Interviewer: How does a binder grip a surface where small nonpolar patches lie among charged side chains and exposed backbone? That is the problem at this site on the molybdenum carrier protein.

The target sequence is: MNESTHPAPSPITLISGGQTGADRAALDVAISLGLPHGGWCPKGRLAEDGPLPIRYQLRQTPTKNYLDRTERNVVGSGATVIFCRGKLSRGSRRTLKLAAEHQRPVLEVILPVKGEPDFEAIATRVRDFVREHQIRKLNVAGSRESTALGIHDEVSRILKLVFATDGEDSGKG

The starting minibinder is: DIEAFSVELDDGSTVRFYVYLDKNGRAKLNFNPPRGSRRSLRSFSARVLREAARHAAAAARRLRAQ

The two are predicted to dock like this:
């Protein structure tokens, strides 16, 4: 069996809070692939590297509280994938708890501290997760760049592998 | 805070469970819902439920000790 008998459906929307690292990778990948993106950010469009540029189409919550925008992104999405290096960070454990409380599917992806990630295996896990739960809006969370140097690049590579058009995806040209 | 653990089902697949304290300090046990949201705790075998209960009790003790 080497081919799909039915073309791919409409594109997924990538959601995040706009923070550096995993969050930002989702937005940058969506823009580069022409996928819709969105999500909530704190009042002031806050992130550790300064206010978010306007190209990121995020809505602001009423407060500067990072947890408020995290909860809104979990609830506003069909599922959450969390990327961290080595182990879940404290912030990512809070995201996990919010997903559990709201009964949203969640996938934890722990990237290696040493050596290169197995990008193909990880992409397969994420792809299967998205398909299994028929996700239309995927919330991407995880470590900030300052606490997990290089995670933006690694998450970007994973998400490009998952959502590129070279499989049984839509094929819009 | 939250704790997670995995339990192998009778068919060899794995389910991930989550334990956290609610606003009243009571321990709650959840898991990723299956496609279609039809799976409940009642769908698991007695072995799986006993194993999950042991892990959840230990997790709850750790969470309360924080």
């Amino acid at each position: 069996m080497n081919e799909s008998t039915h073309p791919a459906p409409s594109p997924i929307t990538l959601i995040s809070g706009g923070q550096t690292g995993a969050d930002r990778a989702a937005l940058d990948v969506a823009i580069s692939l022409g996928l819709p993106h969105g999500g909530w950010c704190p009042k002031g469009r806050l992130a550790e590297d300064g206010p978010l540029p306007i190209r990121y189409q995020l809505r602001q919550t009423p407060t500067k509280n990072y947890l408020d925008r995290t909860e809104r992104n979990v609830v506003g999405s069909g599922a959450t994938v969390i990327f961290c290096r080595g182990k879940l960070s404290r912030g990512s454990r809070r995201t996990l708890k919010l997903a559990a409380e709201h009964q949203r599917p969640v996938l934890e992806v722990i990237l290696p501290v040493k050596g290169e990630p197995d990008f193909e295996a990880i992409a397969t896990r994420v792809r299967d997760f998205v398909r299994e739960h028929q996700i239309r809006k995927l919330n991407v969370a995880g470590s900030r760049e300052s606490t997990a140097l290089g995670i933006h690049d690694e998450v970007s590579r994973i998400l490009k592998l998952v959502f590129a058009t070279d499989g049984e995806d839509s094929g819009k040209g | 805070d939250i704790e997670a653990f995995s339990v192998e089902l009778d068919d060899g697949s794995t389910v991930r469970f989550y334990v956290y304290l609610d606003k009243n300090g009571r321990a709650k046990l959840n898991f990723n819902p299956p496609r279609g949201s039809r799976r409940s705790l009642r769908s698991f075998s007695a072995r799986v439920l006993r194993e999950a209960a042991r892990h959840a009790a230990a997790a709850a003790r750790r969470l309360r000790a924080q």

Designer: It has to cover those patches while giving partners to any polar groups it buries. All structures and binding changes here are computed predictions, not laboratory measurements. The binder has 66 residues, so every higher residue number belongs to the target.

Interviewer: The first candidate combines I2->Q, Y18->F and Y20->F. I2 rests against target R93, L96 and K97. Y18 touches L96, A100 and V106 and hydrogen-bonds to E108, while Y20 covers K97, A100 and E101. Do these swaps strengthen or weaken the complex?

Designer: They are predicted to weaken it greatly, and no reliable binding pose emerges. Losing a nonpolar side chain and two hydroxyls may all matter, but the effects can't be separated. The start remains the baseline.

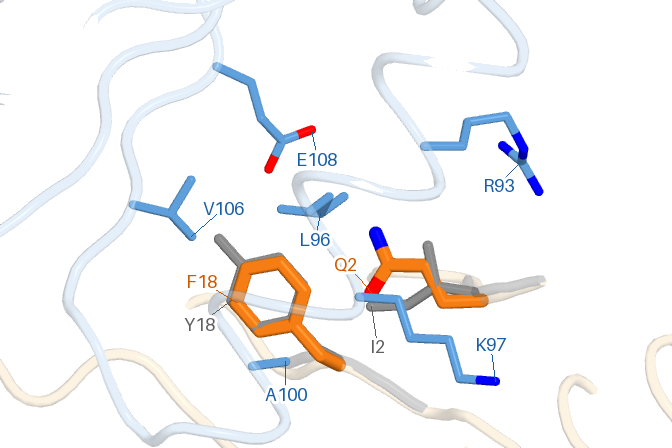
I2->Q and Y18->F are overlaid on the earlier pose near target R93, L96 and E108, with old side chains gray, new ones orange and target residues blue. In every panel, a dashed line is a polar contact in that particular model; the text counts only contacts that most of the models share.

Interviewer: N30, on the binder's third strand, hydrogen-bonds to the backbone of target A100. Would N30->F disrupt binding?

Designer: No, it greatly enhances predicted binding. F30 lies against A100 and Q103, and Y18 adds packing against E108. Covering this patch is probably worth more than a hydrogen bond that water can also supply. This becomes the baseline.

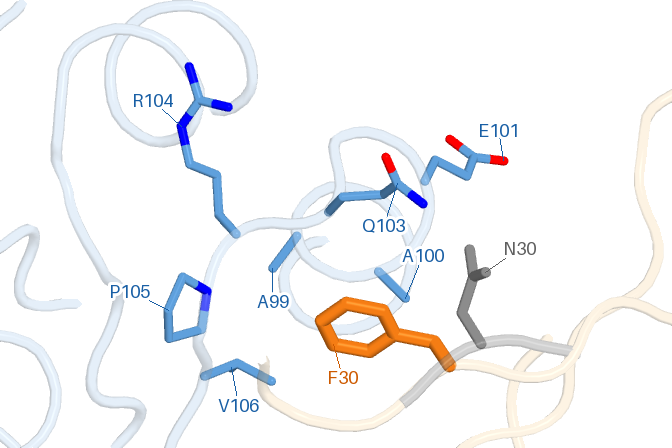
N30->F is shown beside target A100, Q103 and R104.

Interviewer: E3, on the first strand, grazes target R93. On the second, Y18 meets L96, V106 and E108, and Y20 meets K97, A100 and E101. Any binding penalty from E3->Q, Y18->K and Y20->R together?

Designer: Yes, a large predicted penalty, with no trustworthy pose, so the baseline stays. Flexible, charged chains may be poor substitutes for two rings lying over nonpolar surface, though no single swap can be blamed.

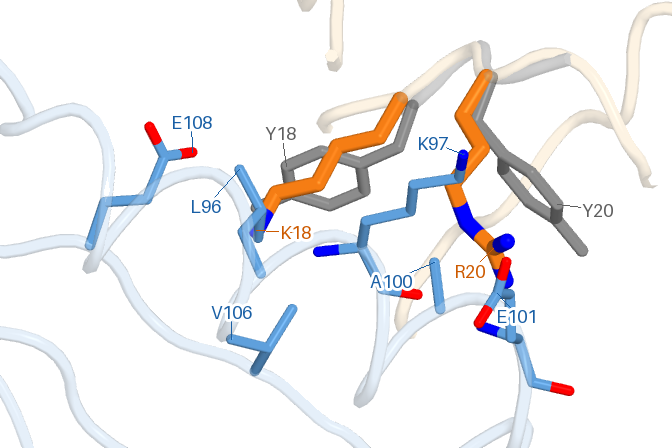
Y18->K and Y20->R are overlaid on the earlier pose near target L96, K97, E101 and E108.

Interviewer: D1 brushes target R93 and K97, L21 just reaches K97, and Y18 sits on L96, V106 and E108. Do D1->Y, Y18->H and L21->F disrupt the association?

Designer: Yes, the modelled association is badly disrupted, and the swaps are dropped. The pose is too uncertain to read. Y18 has the most contact to lose, which makes its replacement a suspect, but the others could contribute.

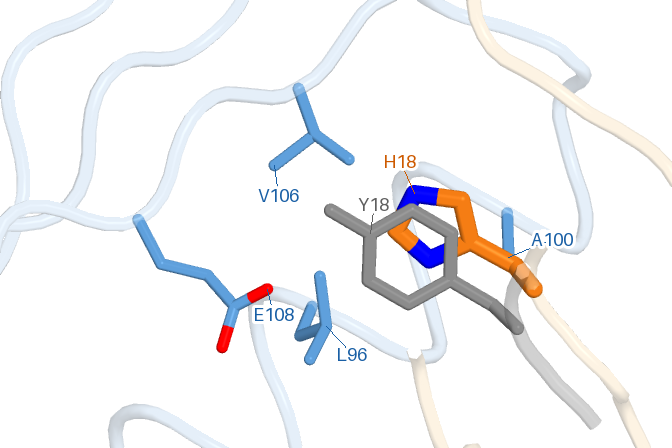
Y18->H is overlaid on the earlier pose near target L96, V106 and E108.

Interviewer: R16, on the second strand, forms a salt bridge with target E108. Does R16->Y strengthen or weaken the complex?

Designer: It weakens the predicted complex sharply, leaving no dependable pose. Neutral tyrosine cannot replace the charge pairing, which suggests that E108 needs a positive partner. R16 stays.

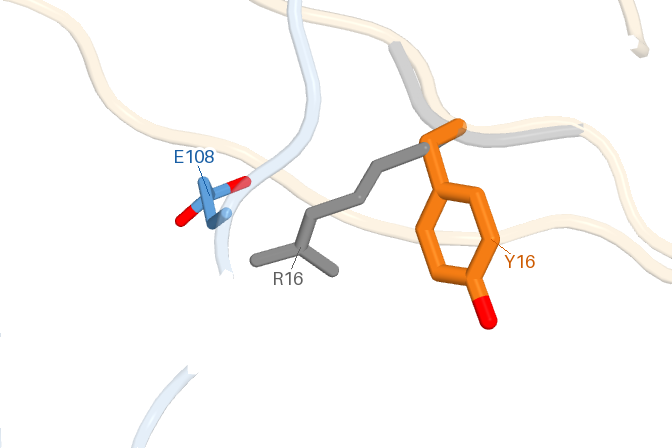
R16->Y is overlaid on the earlier pose beside target E108.

Interviewer: Its neighbour V15 makes no lasting contact with the target. Would V15->Q disrupt binding?

Designer: No, it enhances computed binding and joins the baseline. Q15 has no steady contact either. Elsewhere, binder R39 gains a hydrogen bond to the Q103 backbone, and P33 trades its backbone hydrogen bond to H133 for packing. The effect seems indirect, and its cause is unclear.

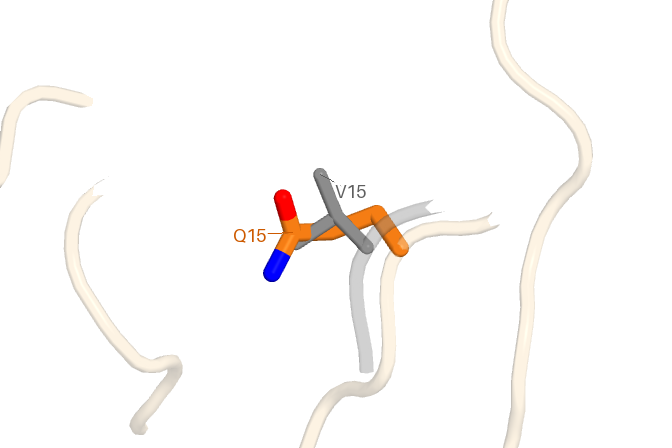
V15->Q is shown with no target residue near enough to draw.

Interviewer: Y18 still touches target L96, V106 and E108, with a hydrogen bond to E108. Any binding penalty from Y18->H alone?

Designer: Yes, a predicted penalty, so Y18 stays. Histidine keeps L96 and E108, including the hydrogen bond, but loses V106, and the R39 bond to Q103 goes too. The smaller ring probably cannot span the patch.

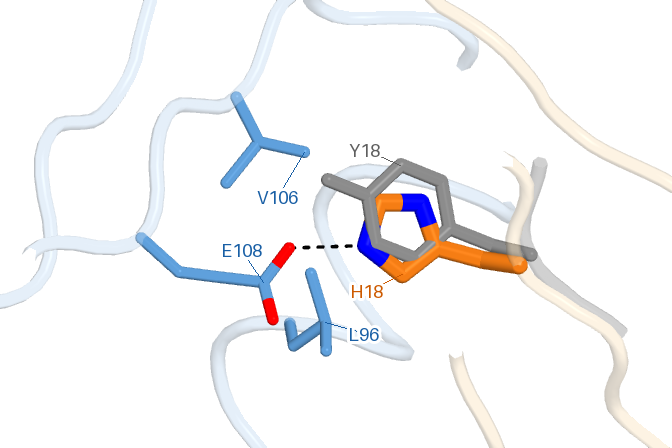
Y18->H is shown with target L96, V106 and E108.

Interviewer: N32, in a binder loop, leans on target P105 and hydrogen-bonds to the V106 backbone. Does N32->D disrupt the association?

Designer: Yes, severely in the prediction, and N32 is kept. Both contacts survive, although R39 loses its bond to Q103, so the contacts hardly explain the size of the drop. Partly burying a negative charge beside backbone may be costly.

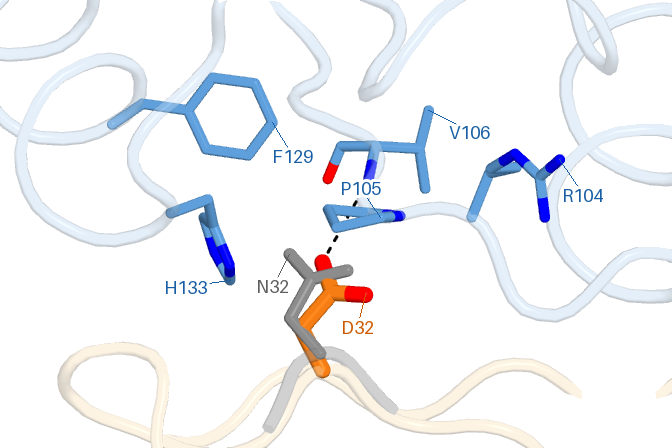
N32->D is shown near target P105, V106 and H133.

Interviewer: Back at the salt bridge between R16 and target E108, does R16->K strengthen or weaken the complex?

Designer: It does neither, with predicted binding about the same. Lysine keeps the bridge. Taken with the tyrosine result, that suggests the positive charge matters more than its exact shape. The baseline keeps R16.

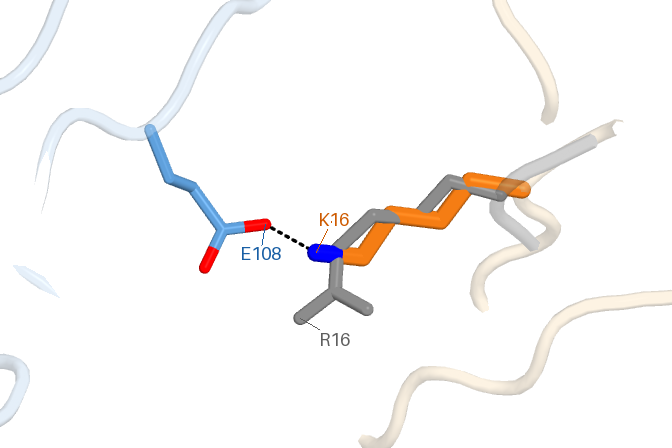
R16->K is shown beside target E108.

Interviewer: D1 skims target R93, R94 and K97. In the loop after the third strand, P33 rests on H133, and R35 touches E132 and makes a backbone hydrogen bond to it. Would D1->E, P33->V and R35->A disrupt binding?

Designer: No, together they enhance predicted binding, and all three enter the baseline. V33 makes a backbone hydrogen bond to H133. A35 pairs backbone to backbone with E132 and nestles against H133 and Q134, while P34 gains contact with E132. E1 remains peripheral, and R39 loses its bond to Q103. The loop plausibly fits the end of the target helix better, but the credit belongs to the set.

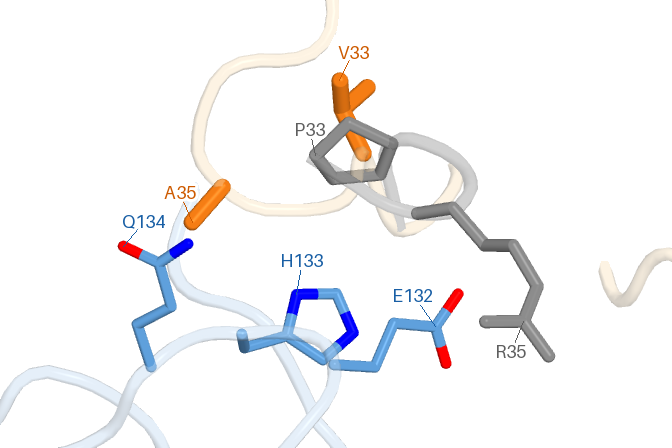
R35->A and P33->V are shown near target E132, H133 and Q134, with the old binder overlaid on the new pose.

Interviewer: Y18 spans target L96, V106 and E108, and Y20 covers K97, A100 and E101. L49, in the binder's helix, has no stable target contact. Any binding penalty from Y18->F, Y20->W and L49->R?

Designer: Yes, a heavy computed penalty, so the baseline holds. F18 loses V106 and the E108 hydrogen bond, W20 loses E101, and R49 gains no steady contact. The contacts of L21 with K97, F30 with Q103 and P34 with E132 also vanish. The altered rings may shift how the sheet sits, though R49 could also disturb the fold.

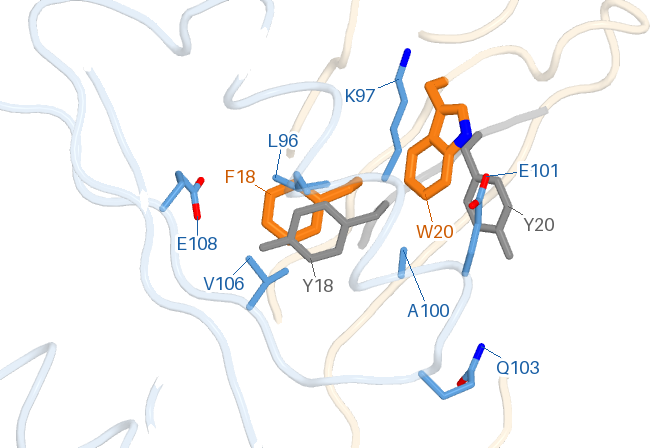
Y18->F and Y20->W are shown with target L96, K97, E101, V106 and E108.

Interviewer: F30 lies against target A100 and Q103. Does F30->R disrupt the association?

Designer: Yes, the modelled association suffers, and F30 stays. Arginine keeps only A100. Y18 also stops packing against E108, and L21 loses its backbone hydrogen bond to K97. A flexible cation probably seats this region less well than a flat, nonpolar ring.

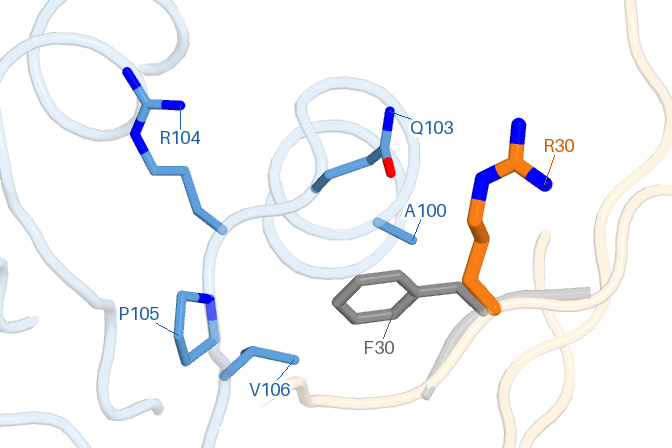
F30->R is shown near target A100, Q103 and R104.

Interviewer: E1, at the binder's tip, only brushes target R93 and K97. Does E1->D strengthen or weaken the complex?

Designer: Neither, by prediction. D1 lightly touches R93, R94 and K97. Either acid seems adequate beside this basic patch, and E1 stays.

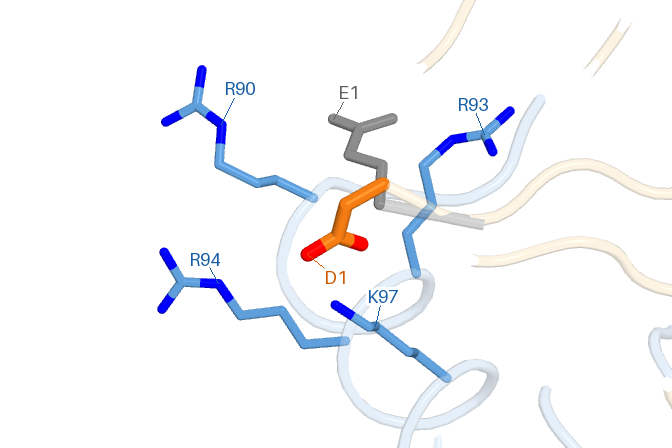
E1->D is shown near target R90, R93, R94 and K97.

Interviewer: Take E1->D with F30->N and A35->R. E1 is peripheral, F30 covers target A100 and Q103, and A35 engages E132, H133 and Q134. Would that disrupt binding?

Designer: Yes, predicted binding falls steeply, and the baseline stands. D1 stays marginal, N30 touches only A100, and R35 only Q134. P34 picks up H133, but the backbone bonds from L21 and V33 disappear, as does Y18's packing against E108. Since E1->D alone changes little, the cost likely comes from position 30, 35 or both.

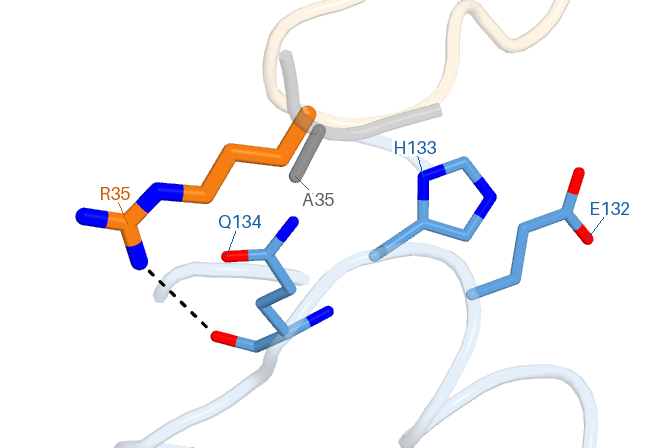
A35->R is shown with target E132, H133 and Q134.

Interviewer: V33 hydrogen-bonds through its backbone to target H133. Any binding penalty from V33->L?

Designer: Yes, a penalty is predicted, so V33 stays. The bond persists, and the contacts don't explain the loss. Valine branches next to the backbone, which might help hold the loop's shape.

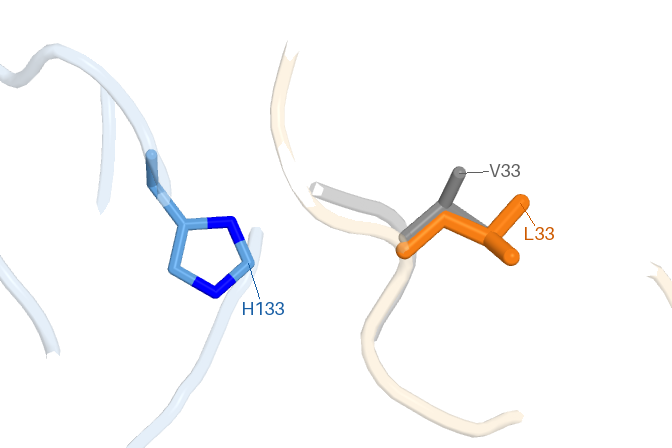
V33->L is shown beside target H133.

Interviewer: With E1 grazing target R93 and K97, F30 on A100 and Q103, and V33 bonded to H133, do E1->D, F30->Y and V33->G disrupt the association?

Designer: Yes, the computed association is weaker, and none is kept. D1 remains peripheral, while Y30 holds both contacts and adds a hydrogen bond to the R104 backbone. G33 still bonds to H133, but P34's packing and A35's backbone bond with E132 are lost. Glycine may loosen the loop, though its effect isn't separated from tyrosine's.

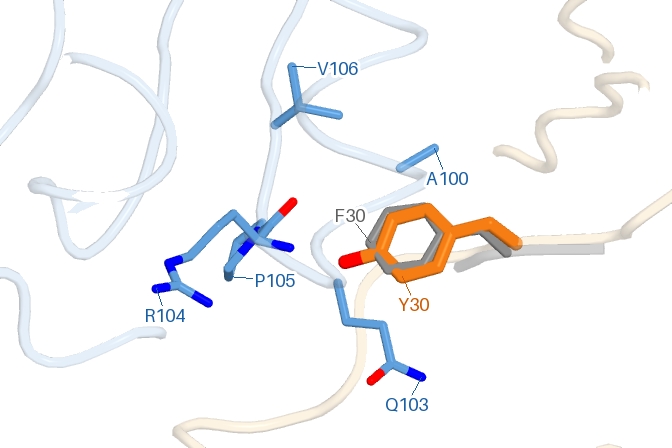
F30->Y is shown near target A100, Q103 and R104.

Interviewer: Which design comes out best overall?

Designer: The one carrying D1->E, V15->Q, N30->F, P33->V and R35->A. It is predicted to bind far better than the start, with a confidently modelled interface.

Its sequence is: EIEAFSVELDDGSTQRFYVYLDKNGRAKLFFNVPAGSRRSLRSFSARVLREAARHAAAAARRLRAQ

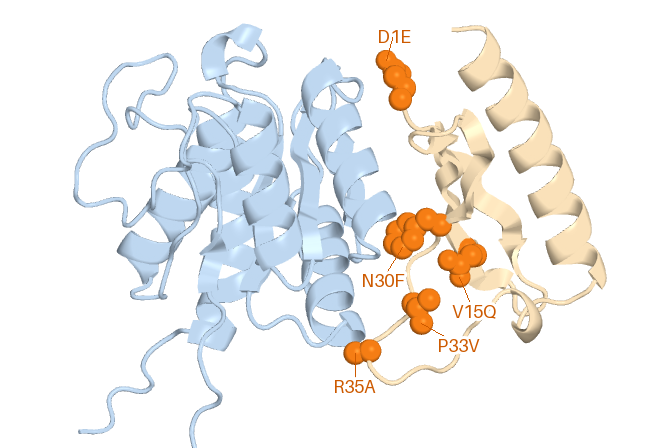
The whole final complex shows the target in pale blue, the binder in pale orange and the side chains changed from the start as orange spheres.

Interviewer: What does this target want from a binder?

Designer: The predictions favor aromatic rings across its nonpolar patches. Tyrosine at 18 spans L96 and V106 and bonds to E108, while phenylalanine at 30 covers A100 and Q103. I2 and Y20 pack along the helix around K97, although neither is varied alone. Position 16 needs a positive charge for E108, either arginine or lysine, and 32 favors neutral asparagine against the V106 backbone.

In the loop, the predictions favor V33 and a small A35 together, making backbone bonds to H133 and E132. Glutamine at 15 seems to help indirectly, and position 1 accepts either acid. They argue against removing the charge at 16, shrinking the ring at 18, or placing arginine at 30, aspartate at 32 or leucine at 33.